Substitutions in a nanobody against a Saccharopolyspora SseB domain protein

Target, the SseB protein N-terminal domain-containing protein from Saccharopolyspora: MPEEPELVVVAERARRSEAGSRAVFKALARSYLYARTSEDAPLLHVADLGERGRWASVFSTRERLAATIGECDAIGMPGMDFLEFVPTGVGLVLDPRDPHALPCRRTCSTRRPQPSA

Starting nanobody, numbered sequentially along the chain: EVQLVESGGGLVQPGGSLRLSCAASGSISSALYTAWYRQAPGKGRELVAGINRYGSIDYADSVKGRFTISRDNAKNTLYLQMNSLRPEDTAVYYCAFPYRSGGGDGVLLYWGQGTLVTVSS

The predicted pose of the binder on its target:
């Protein structure tokens, strides 16, 4: 009777190419997410890797955040609300120190949702 | 720049009640998420309760049924009514408002200075 959170299971499947970006973002939205914040400024601490893009770490648990970054200011909230805070063009790295670590980004180059179908 | 000021903390006996207020210098109705967090000694900040921009409310399991979050847009104030307080509710309570910086791409997070709640006999 495994108790693995949906997000971790979906991340593991995505690493094996058994789940796509849509499934990953659906699981992110359903989960509680934790992130390091910057001092009194942008919500997320964003790393600019030049040609490799801009990325922010996000964590599935407070414990994983602390194990990776140490003591820091952090915020946790429902994933559906968290995803609205991610700046356009910034990718997410889920649980970067865990075996299920997963880079995630939206597939669309525009920041607006498509009209409903 | 938005300033947030928490108030209403204090010393209270188990079973007691407190009402926290968070006054904002900017429009609270335009925030993407308005929430109370708490931090006990030696622990990280945890979400207590939040209201998103659609009015949907979320509570931490540990406070469901005891705490009520609300906001008054006319007064730019977020509230937390805390009933049936327990010693494990002892913490510094912070309000936090992610706020759009403009252009729709950036979100700024503002914290208050915190208000201490101590639940002890």
């Amino acid at each position: 009777m495994p108790e693995e959170p949906e997000l971790v299971v979906v991340a593991e499947r995505a690493r094996r190419s058994e789940a796509g970006s849509r499934a990953v973002f659906k699981a992110l939205a359903r989960s509680y997410l934790y992130a390091r914040t910057s001092e009194d400024a942008p919500l997320l601490h964003v790393a600019d890797l030049g040609e490799r893009g801009r990325w922010a770490s996000v964590f599935s648990t407070r414990e994983r955040l602390a194990a990776t970054i140490g003591e820091c200011d952090a915020i946790g909230m429902p994933g559906m609300d968290f995803l609205e805070f991610v700046p356009t063009g910034v990718g997410l790295v889920l649980d970067p120190r865990d075996p299920h670590a997963l880079p995630c980004r939206r597939t669309c180059s525009t920041r607006r949702p498509q009209p409903s179908a | 720049e938005v300033q947030l000021v928490e108030s209403g903390g204090g010393l209270v006996q188990p079973g007691g009640s407190l009402r926290l207020s968070c006054a904002a210098s900017g429009s609270i109705s335009s925030a993407l998420y308005t929430a109370w967090y708490r931090q006990a000694p030696g622990k990280g900040r945890e979400l207590v309760a939040g209201i998103n921009r659609y009015g949907s409310i979320d509570y931490a399991d540990s406070v469901k049924g005891r705490f009520t979050i609300s906001r008054d847009n006319a007064k730019n104030t977020l509230y937390l009514q805390m009933n049936s307080l327990r010693p494990e509710d002892t913490a510094v309570y912070y309000c936090a408002f992610p706020y759009r910086s403009g252009g729709g791409d950036g979100v700024l997070l503002y914290w208050g200075q915190g208000t201490l709640v101590t639940v002890s006999s």

All structures and outcomes here were predicted rather than measured, and real binding may differ.

Trial 1. Tyr33Pro/Leu109Phe was expected to reduce affinity relative to the starting nanobody, which remained the working design. In CDR1, Tyr33 had rested against target Met77, Pro78 and Asp81, while Leu109 in CDR3 had met target Thr37 and Ile75. The variant could not be placed reliably. Proline may have distorted CDR1, or phenylalanine may have crowded its site.

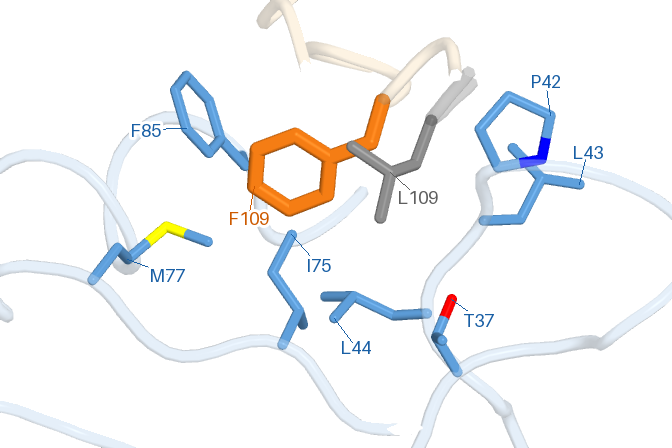
Leu109Phe near target Thr37, Leu43 and Ile75, with the old side chain gray, the new one orange and target residues blue. Dashes in these pictures mark polar contacts in a single prediction; the text follows the consensus of the predictions, so the two can differ.

Trial 2. The calculation favored Tyr33Lys/Gly103Asn, and it became the working design. Lys33 gave up the tyrosine's contacts with target Met77 and Pro78 but formed a salt bridge with Asp81, perhaps offsetting the like charge of binder Asp58, now nearby. CDR3 position 103 made no lasting contact before or after, so the charge pair was the likelier cause, although it was not isolated.

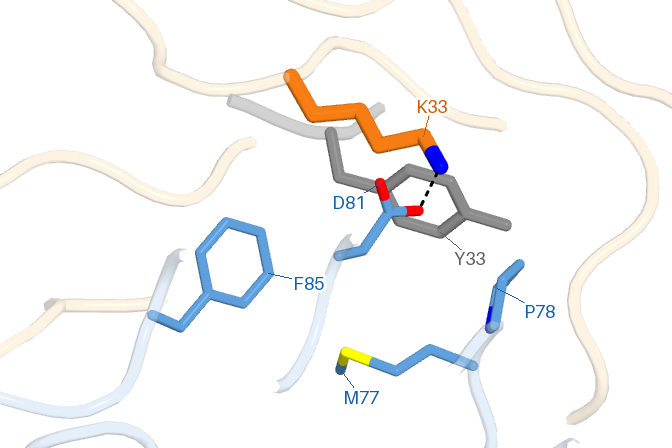
Tyr33Lys beside target Met77, Pro78, Asp81 and Phe85.

Trial 3. Leu32Ile/Arg100Lys was strongly disfavored by the calculation and was dropped. Binder Leu32 had leaned on target Phe85, and binder Arg100 had donated a hydrogen bond to the backbone of target Glu84. No dependable complex emerged. Both substitutions were conservative, suggesting that side-chain branching at 32 or arginine's guanidinium group at 100 mattered.

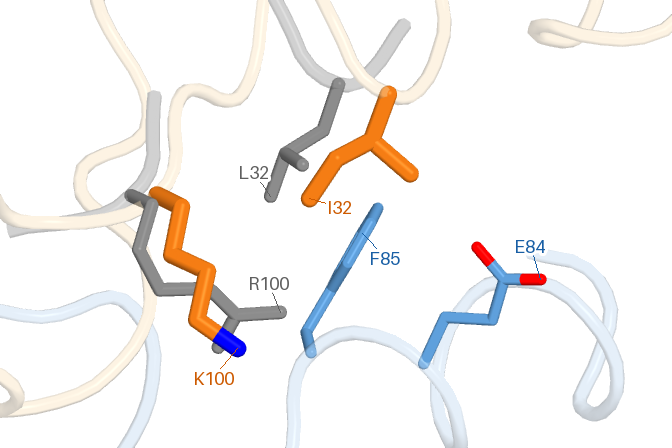
Leu32Ile/Arg100Lys with target Glu84 and Phe85.

Trial 4. Val107Thr/Leu109Gln was expected to reduce affinity greatly and was not kept. In CDR3, Val107 had shared a backbone hydrogen bond with target Leu43 and nestled against Leu43 and Phe85; binder Leu109 had only grazed target Leu43 and Ile75. The variant's position was uncertain, but polar groups probably suited this hydrophobic patch poorly.

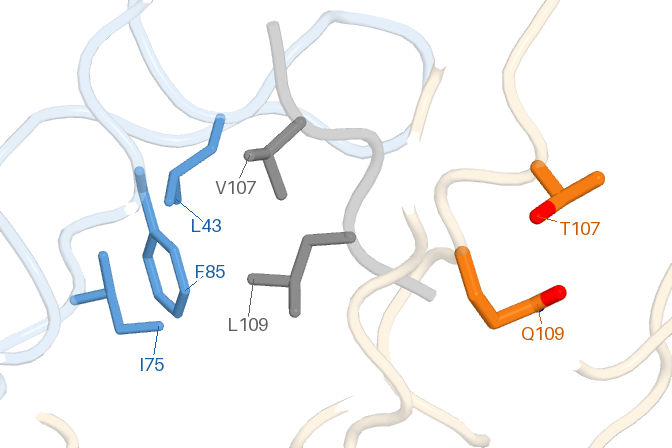
Val107Thr/Leu109Gln overlaid on the earlier design's pose, with target Leu43, Ile75 and Phe85.

Trial 5. Lys33Tyr/Asn103Ser/Gly106Ile was disfavored by the calculation, so the working design stood. It removed the lysine that paired with target Asp81. Binder Asn103 had lacked a stable partner, and Gly106 had just brushed target Pro87. With no trustworthy arrangement to inspect, the lost salt bridge and a less flexible CDR3 were both plausible causes.

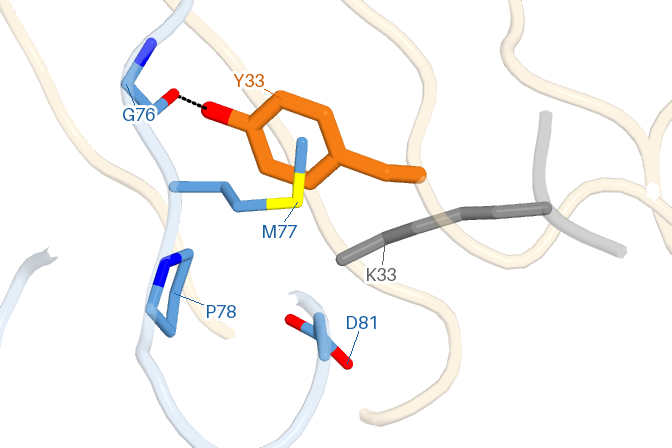
Lys33Tyr near target Gly76, Met77, Pro78 and Asp81.

Trial 6. Lys33Tyr/Tyr54Trp/Pro98Phe was expected to enhance affinity greatly, and all three substitutions were carried forward. In CDR3, Pro98 had touched only target Phe85, whereas Phe98 also reached Leu43 and Ile75. Tyr33 traded the salt bridge for packing across target Met77, Asp81 and Phe85, and Trp54 in CDR2 made a faint new contact with target Glu84. The backbone of binder Arg45 gained a hydrogen bond to target Arg62, while binder Leu108 left target Pro42. Fuller coverage of the hydrophobic patch by Phe98 was a reasonable explanation, though its share could not be separated.

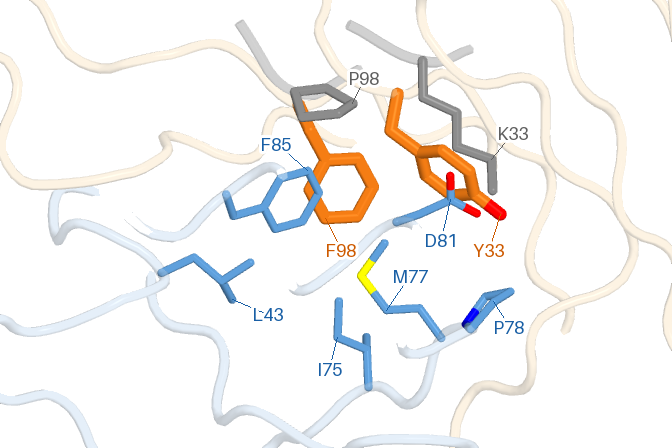
Lys33Tyr and Pro98Phe among target Leu43, Ile75, Met77, Asp81 and Phe85.

Trial 7. The calculation strongly disfavored Leu32Phe/Phe98Leu, and it was set aside. Phe32 met target Phe85 as leucine had. Leu98 kept target Phe85 and picked up Met77 but lost Leu43 and Ile75, suggesting that the smaller side chain could not span the patch. A regained hydrogen bond from binder Asp58 to target Tyr32 apparently did not compensate.

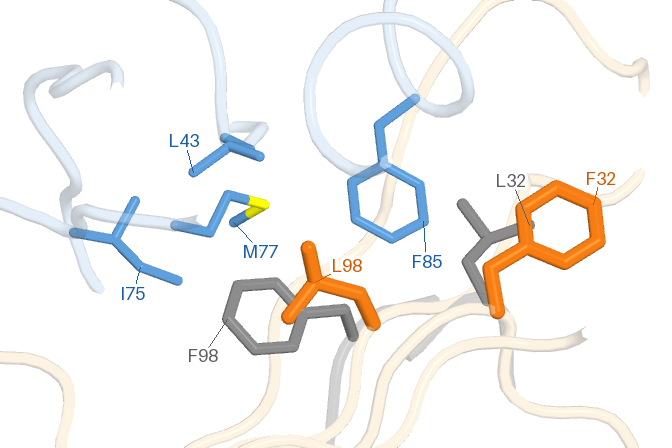
Leu32Phe/Phe98Leu with target Leu43, Ile75, Met77 and Phe85.

Trial 8. Leu32Glu/Leu109Thr was expected to reduce affinity sharply and was discarded. The two leucines had contacted target Phe85 and Thr37, respectively. The new contacts could not be read with confidence, but glutamate would have brought negative charge near target Glu84, and threonine offered less nonpolar surface.

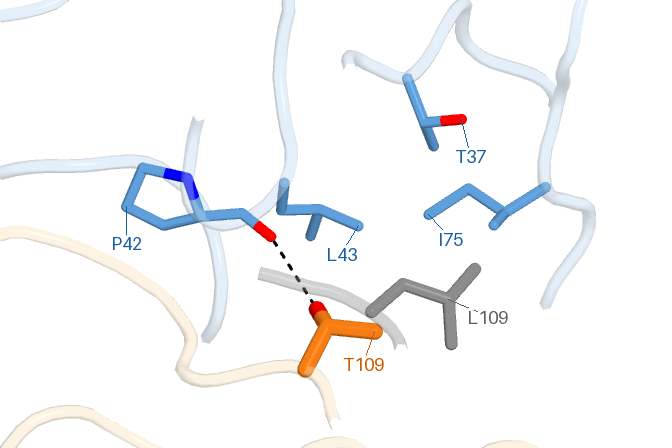
Leu109Thr beside target Thr37, Pro42, Leu43 and Ile75.

Trial 9. Leu108Trp/Leu109Pro left predicted affinity essentially unchanged, and the working design was retained. Unlike the disengaged Leu108, Trp108 lay along target Asp40, Ala41 and Pro42. However, Pro109 only skimmed target Thr37, and binder Val107 lost its packing against target Leu43. Binder Asp58 hydrogen-bonded to target Tyr32, and binder Phe98 reached target Met77. Gains and losses may have cancelled.

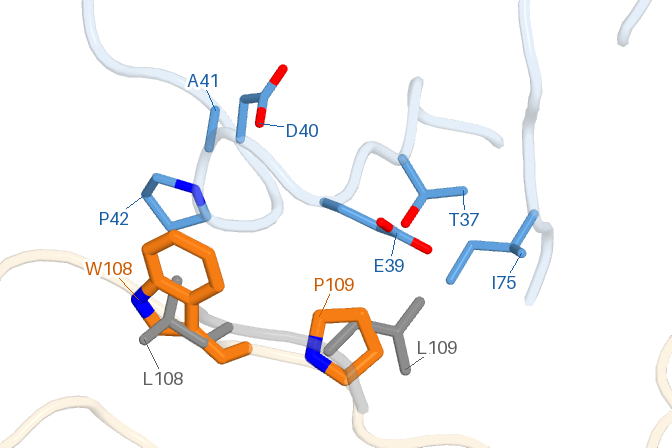
Leu108Trp/Leu109Pro near target Thr37, Asp40, Ala41 and Pro42.

Trial 10. Leu32Met/Gly106Asp was favored by the calculation and became the working design. Met32 kept the contact with target Phe85 and extended to Glu84, while Asp106 settled against target Pro42, which glycine had scarcely reached. Either methionine's flexible, unbranched chain or the added side chain at 106 could have improved the fit.

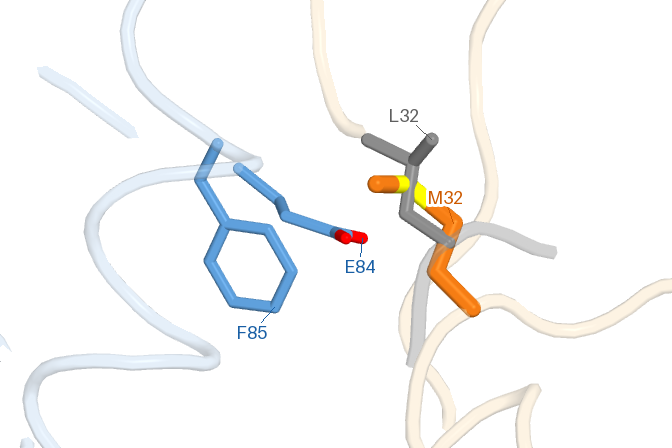
Leu32Met with target Glu84 and Phe85.

Trial 11. Tyr33Glu/Asp105Glu was expected to reduce affinity substantially and was dropped. Tyr33 had covered target Met77, Asp81 and Phe85. Binder Asp105 had sat against target Pro87 and Thr88, hydrogen-bonding to the threonine's backbone and side chain. The complex became uncertain, possibly because target Asp81 repelled Glu33 or because the longer Glu105 misaligned those bonds.

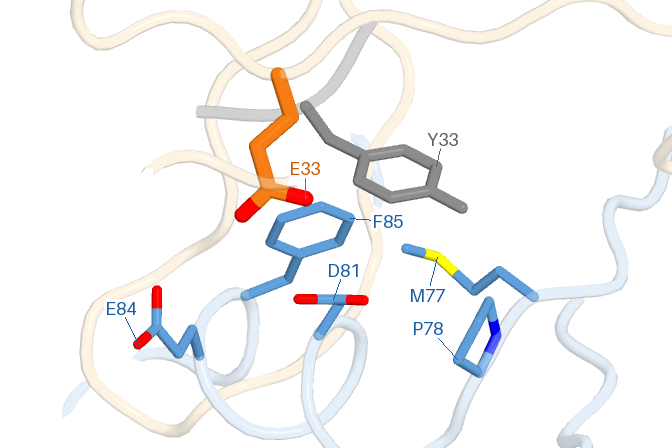
Tyr33Glu overlaid on the earlier design's pose, with target Met77, Asp81 and Phe85.

Trial 12. The calculation heavily disfavored Tyr33Asn/Phe98Leu, and neither substitution was kept. Both aromatic rings had pressed on target Phe85, with Tyr33 also meeting target Met77 and Asp81, and Phe98 target Leu43 and Ile75. No reliable placement was found, plausibly because the smaller side chains left too much nonpolar surface uncovered.

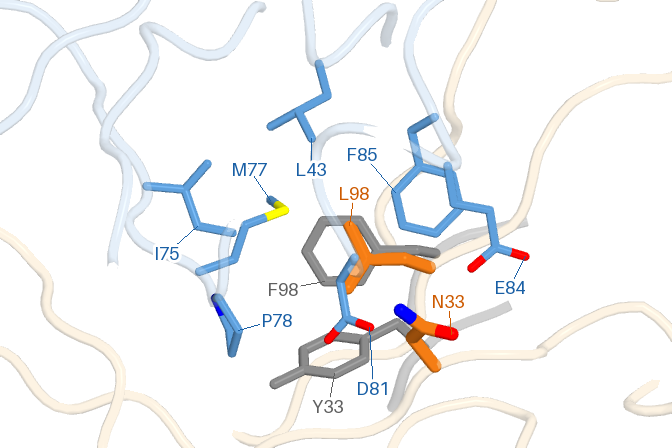
Tyr33Asn/Phe98Leu among target Leu43, Ile75, Met77, Asp81 and Phe85.

Trial 13. Asp58Val/Leu109Trp was expected to reduce affinity greatly, so the working design stood. In CDR2, Val58 touched target Pro78 as aspartate had. Trp109 kept target Thr37 and Leu43, added Ser38, Ala41 and Ile75, and hydrogen-bonded to the Ser38 backbone. Binder Phe98 also gained target Met77. These richer contacts did not explain the loss.

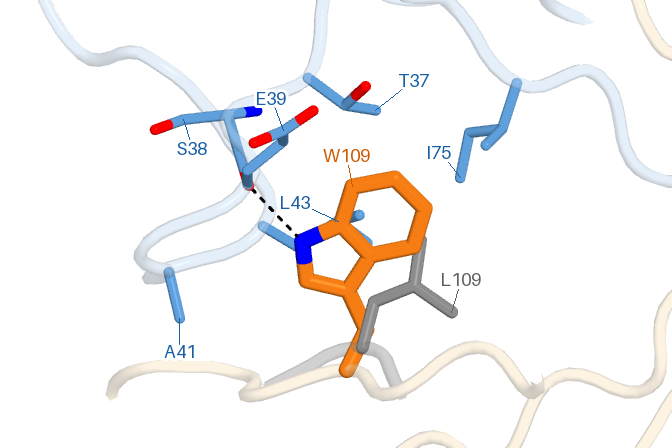
Leu109Trp beside target Thr37, Ser38, Ala41, Leu43 and Ile75.

Trial 14. Arg53Ser/Phe98Gly/Val107Leu was strongly disfavored by the calculation and was discarded. In CDR2, Ser53 made a hydrogen bond to target Glu84 in place of a salt bridge, and Gly98 lost the hydrophobic patch entirely. Leu107 added a backbone hydrogen bond with target Leu44 but stopped packing against Leu43. Binder Arg100 switched its hydrogen bond from the backbone of target Glu84 to that of Phe85, and binder Asp105 left target Pro87 for Val46 and a salt bridge with target Arg54. The losses probably outweighed these new contacts.

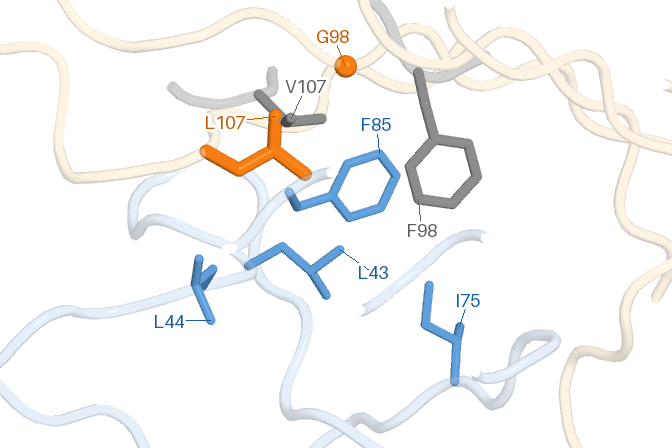
Phe98Gly and Val107Leu with target Leu43, Leu44, Ile75 and Phe85.

Trial 15. Met32Phe/Arg100Gly/Leu109Phe was expected to reduce affinity steeply and was not adopted. Rigid rings replaced the aliphatic chains that had met target Glu84 and Phe85 from position 32, and target Thr37 and Leu43 from 109. Glycine could not supply arginine's hydrogen bond to the target Glu84 backbone. The binding geometry was unresolved, and any of the three could have contributed.

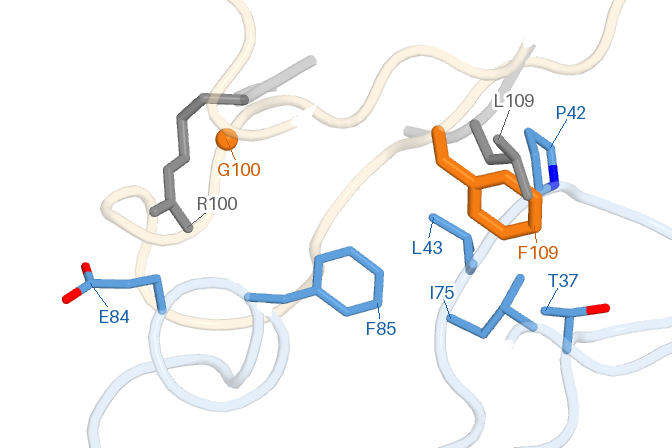
Arg100Gly and Leu109Phe near target Thr37, Leu43, Glu84 and Phe85.

Trial 16. The calculation strongly disfavored Asn52His/Asp105Ile/Val107Met, leaving the working design in place. Binder Asn52 had hydrogen-bonded to target Asp81, binder Asp105 to target Thr88, and binder Val107 had fitted against target Leu43 and Phe85. The variant had no well-defined position. Isoleucine could not reproduce aspartate's hydrogen bonds, and the larger histidine and methionine may have fitted poorly.

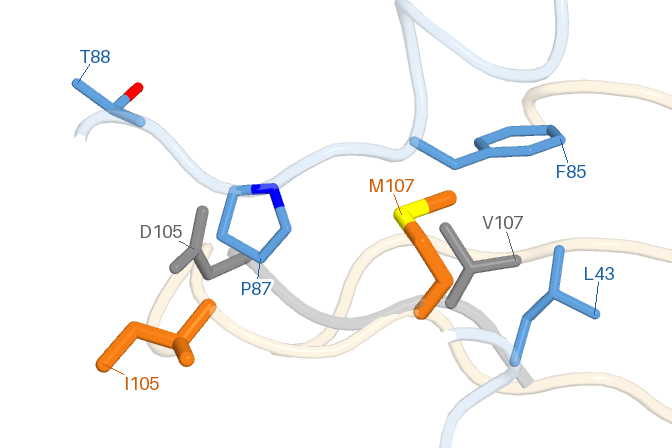
Asp105Ile and Val107Met with target Leu43, Phe85, Pro87 and Thr88.

The best design came from trial 10 and was expected to have much higher affinity than the start. It carried Leu32Met/Tyr54Trp/Pro98Phe/Gly103Asn/Gly106Asp, with position 33 back at tyrosine, and its interface was predicted with confidence.

Final nanobody: EVQLVESGGGLVQPGGSLRLSCAASGSISSAMYTAWYRQAPGKGRELVAGINRWGSIDYADSVKGRFTISRDNAKNTLYLQMNSLRPEDTAVYYCAFFYRSGNGDDVLLYWGQGTLVTVSS

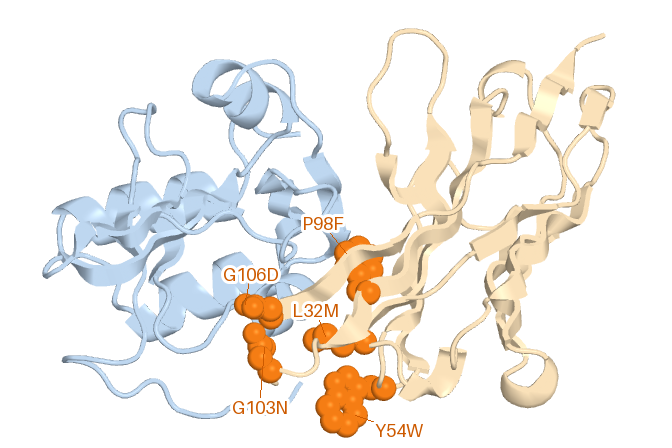
The whole final complex, with the target pale blue, the binder pale orange and side chains differing from the start as orange spheres.

The predictions favored a binder that covered target Leu43, Ile75, Met77 and Phe85 with nonpolar surface: phenylalanine at 98, tyrosine at 33, compact valine at 107, flexible methionine at 32 and leucine at 109. Lysine was also accepted at 33, where it paired with target Asp81. The binder's framework, never varied, extended this surface, with Tyr37 and Trp111 on target Ile75 and Leu47 on target Tyr32 and Pro78.

Around that core, the predictions favored matched polar partners: binder Asn52 for target Asp81, binder Arg53 and Arg100 for the side chain and backbone of target Glu84, and binder Asp105 for target Thr88. They disfavored variants that shrank Phe98, put an acid at 32 or 33, placed a ring at 32 or 109, made 107 or 109 polar, or replaced those polar partners. Extra contacts alone did not ensure higher predicted affinity. Because every trial combined substitutions, each preference at a single position remained an inference.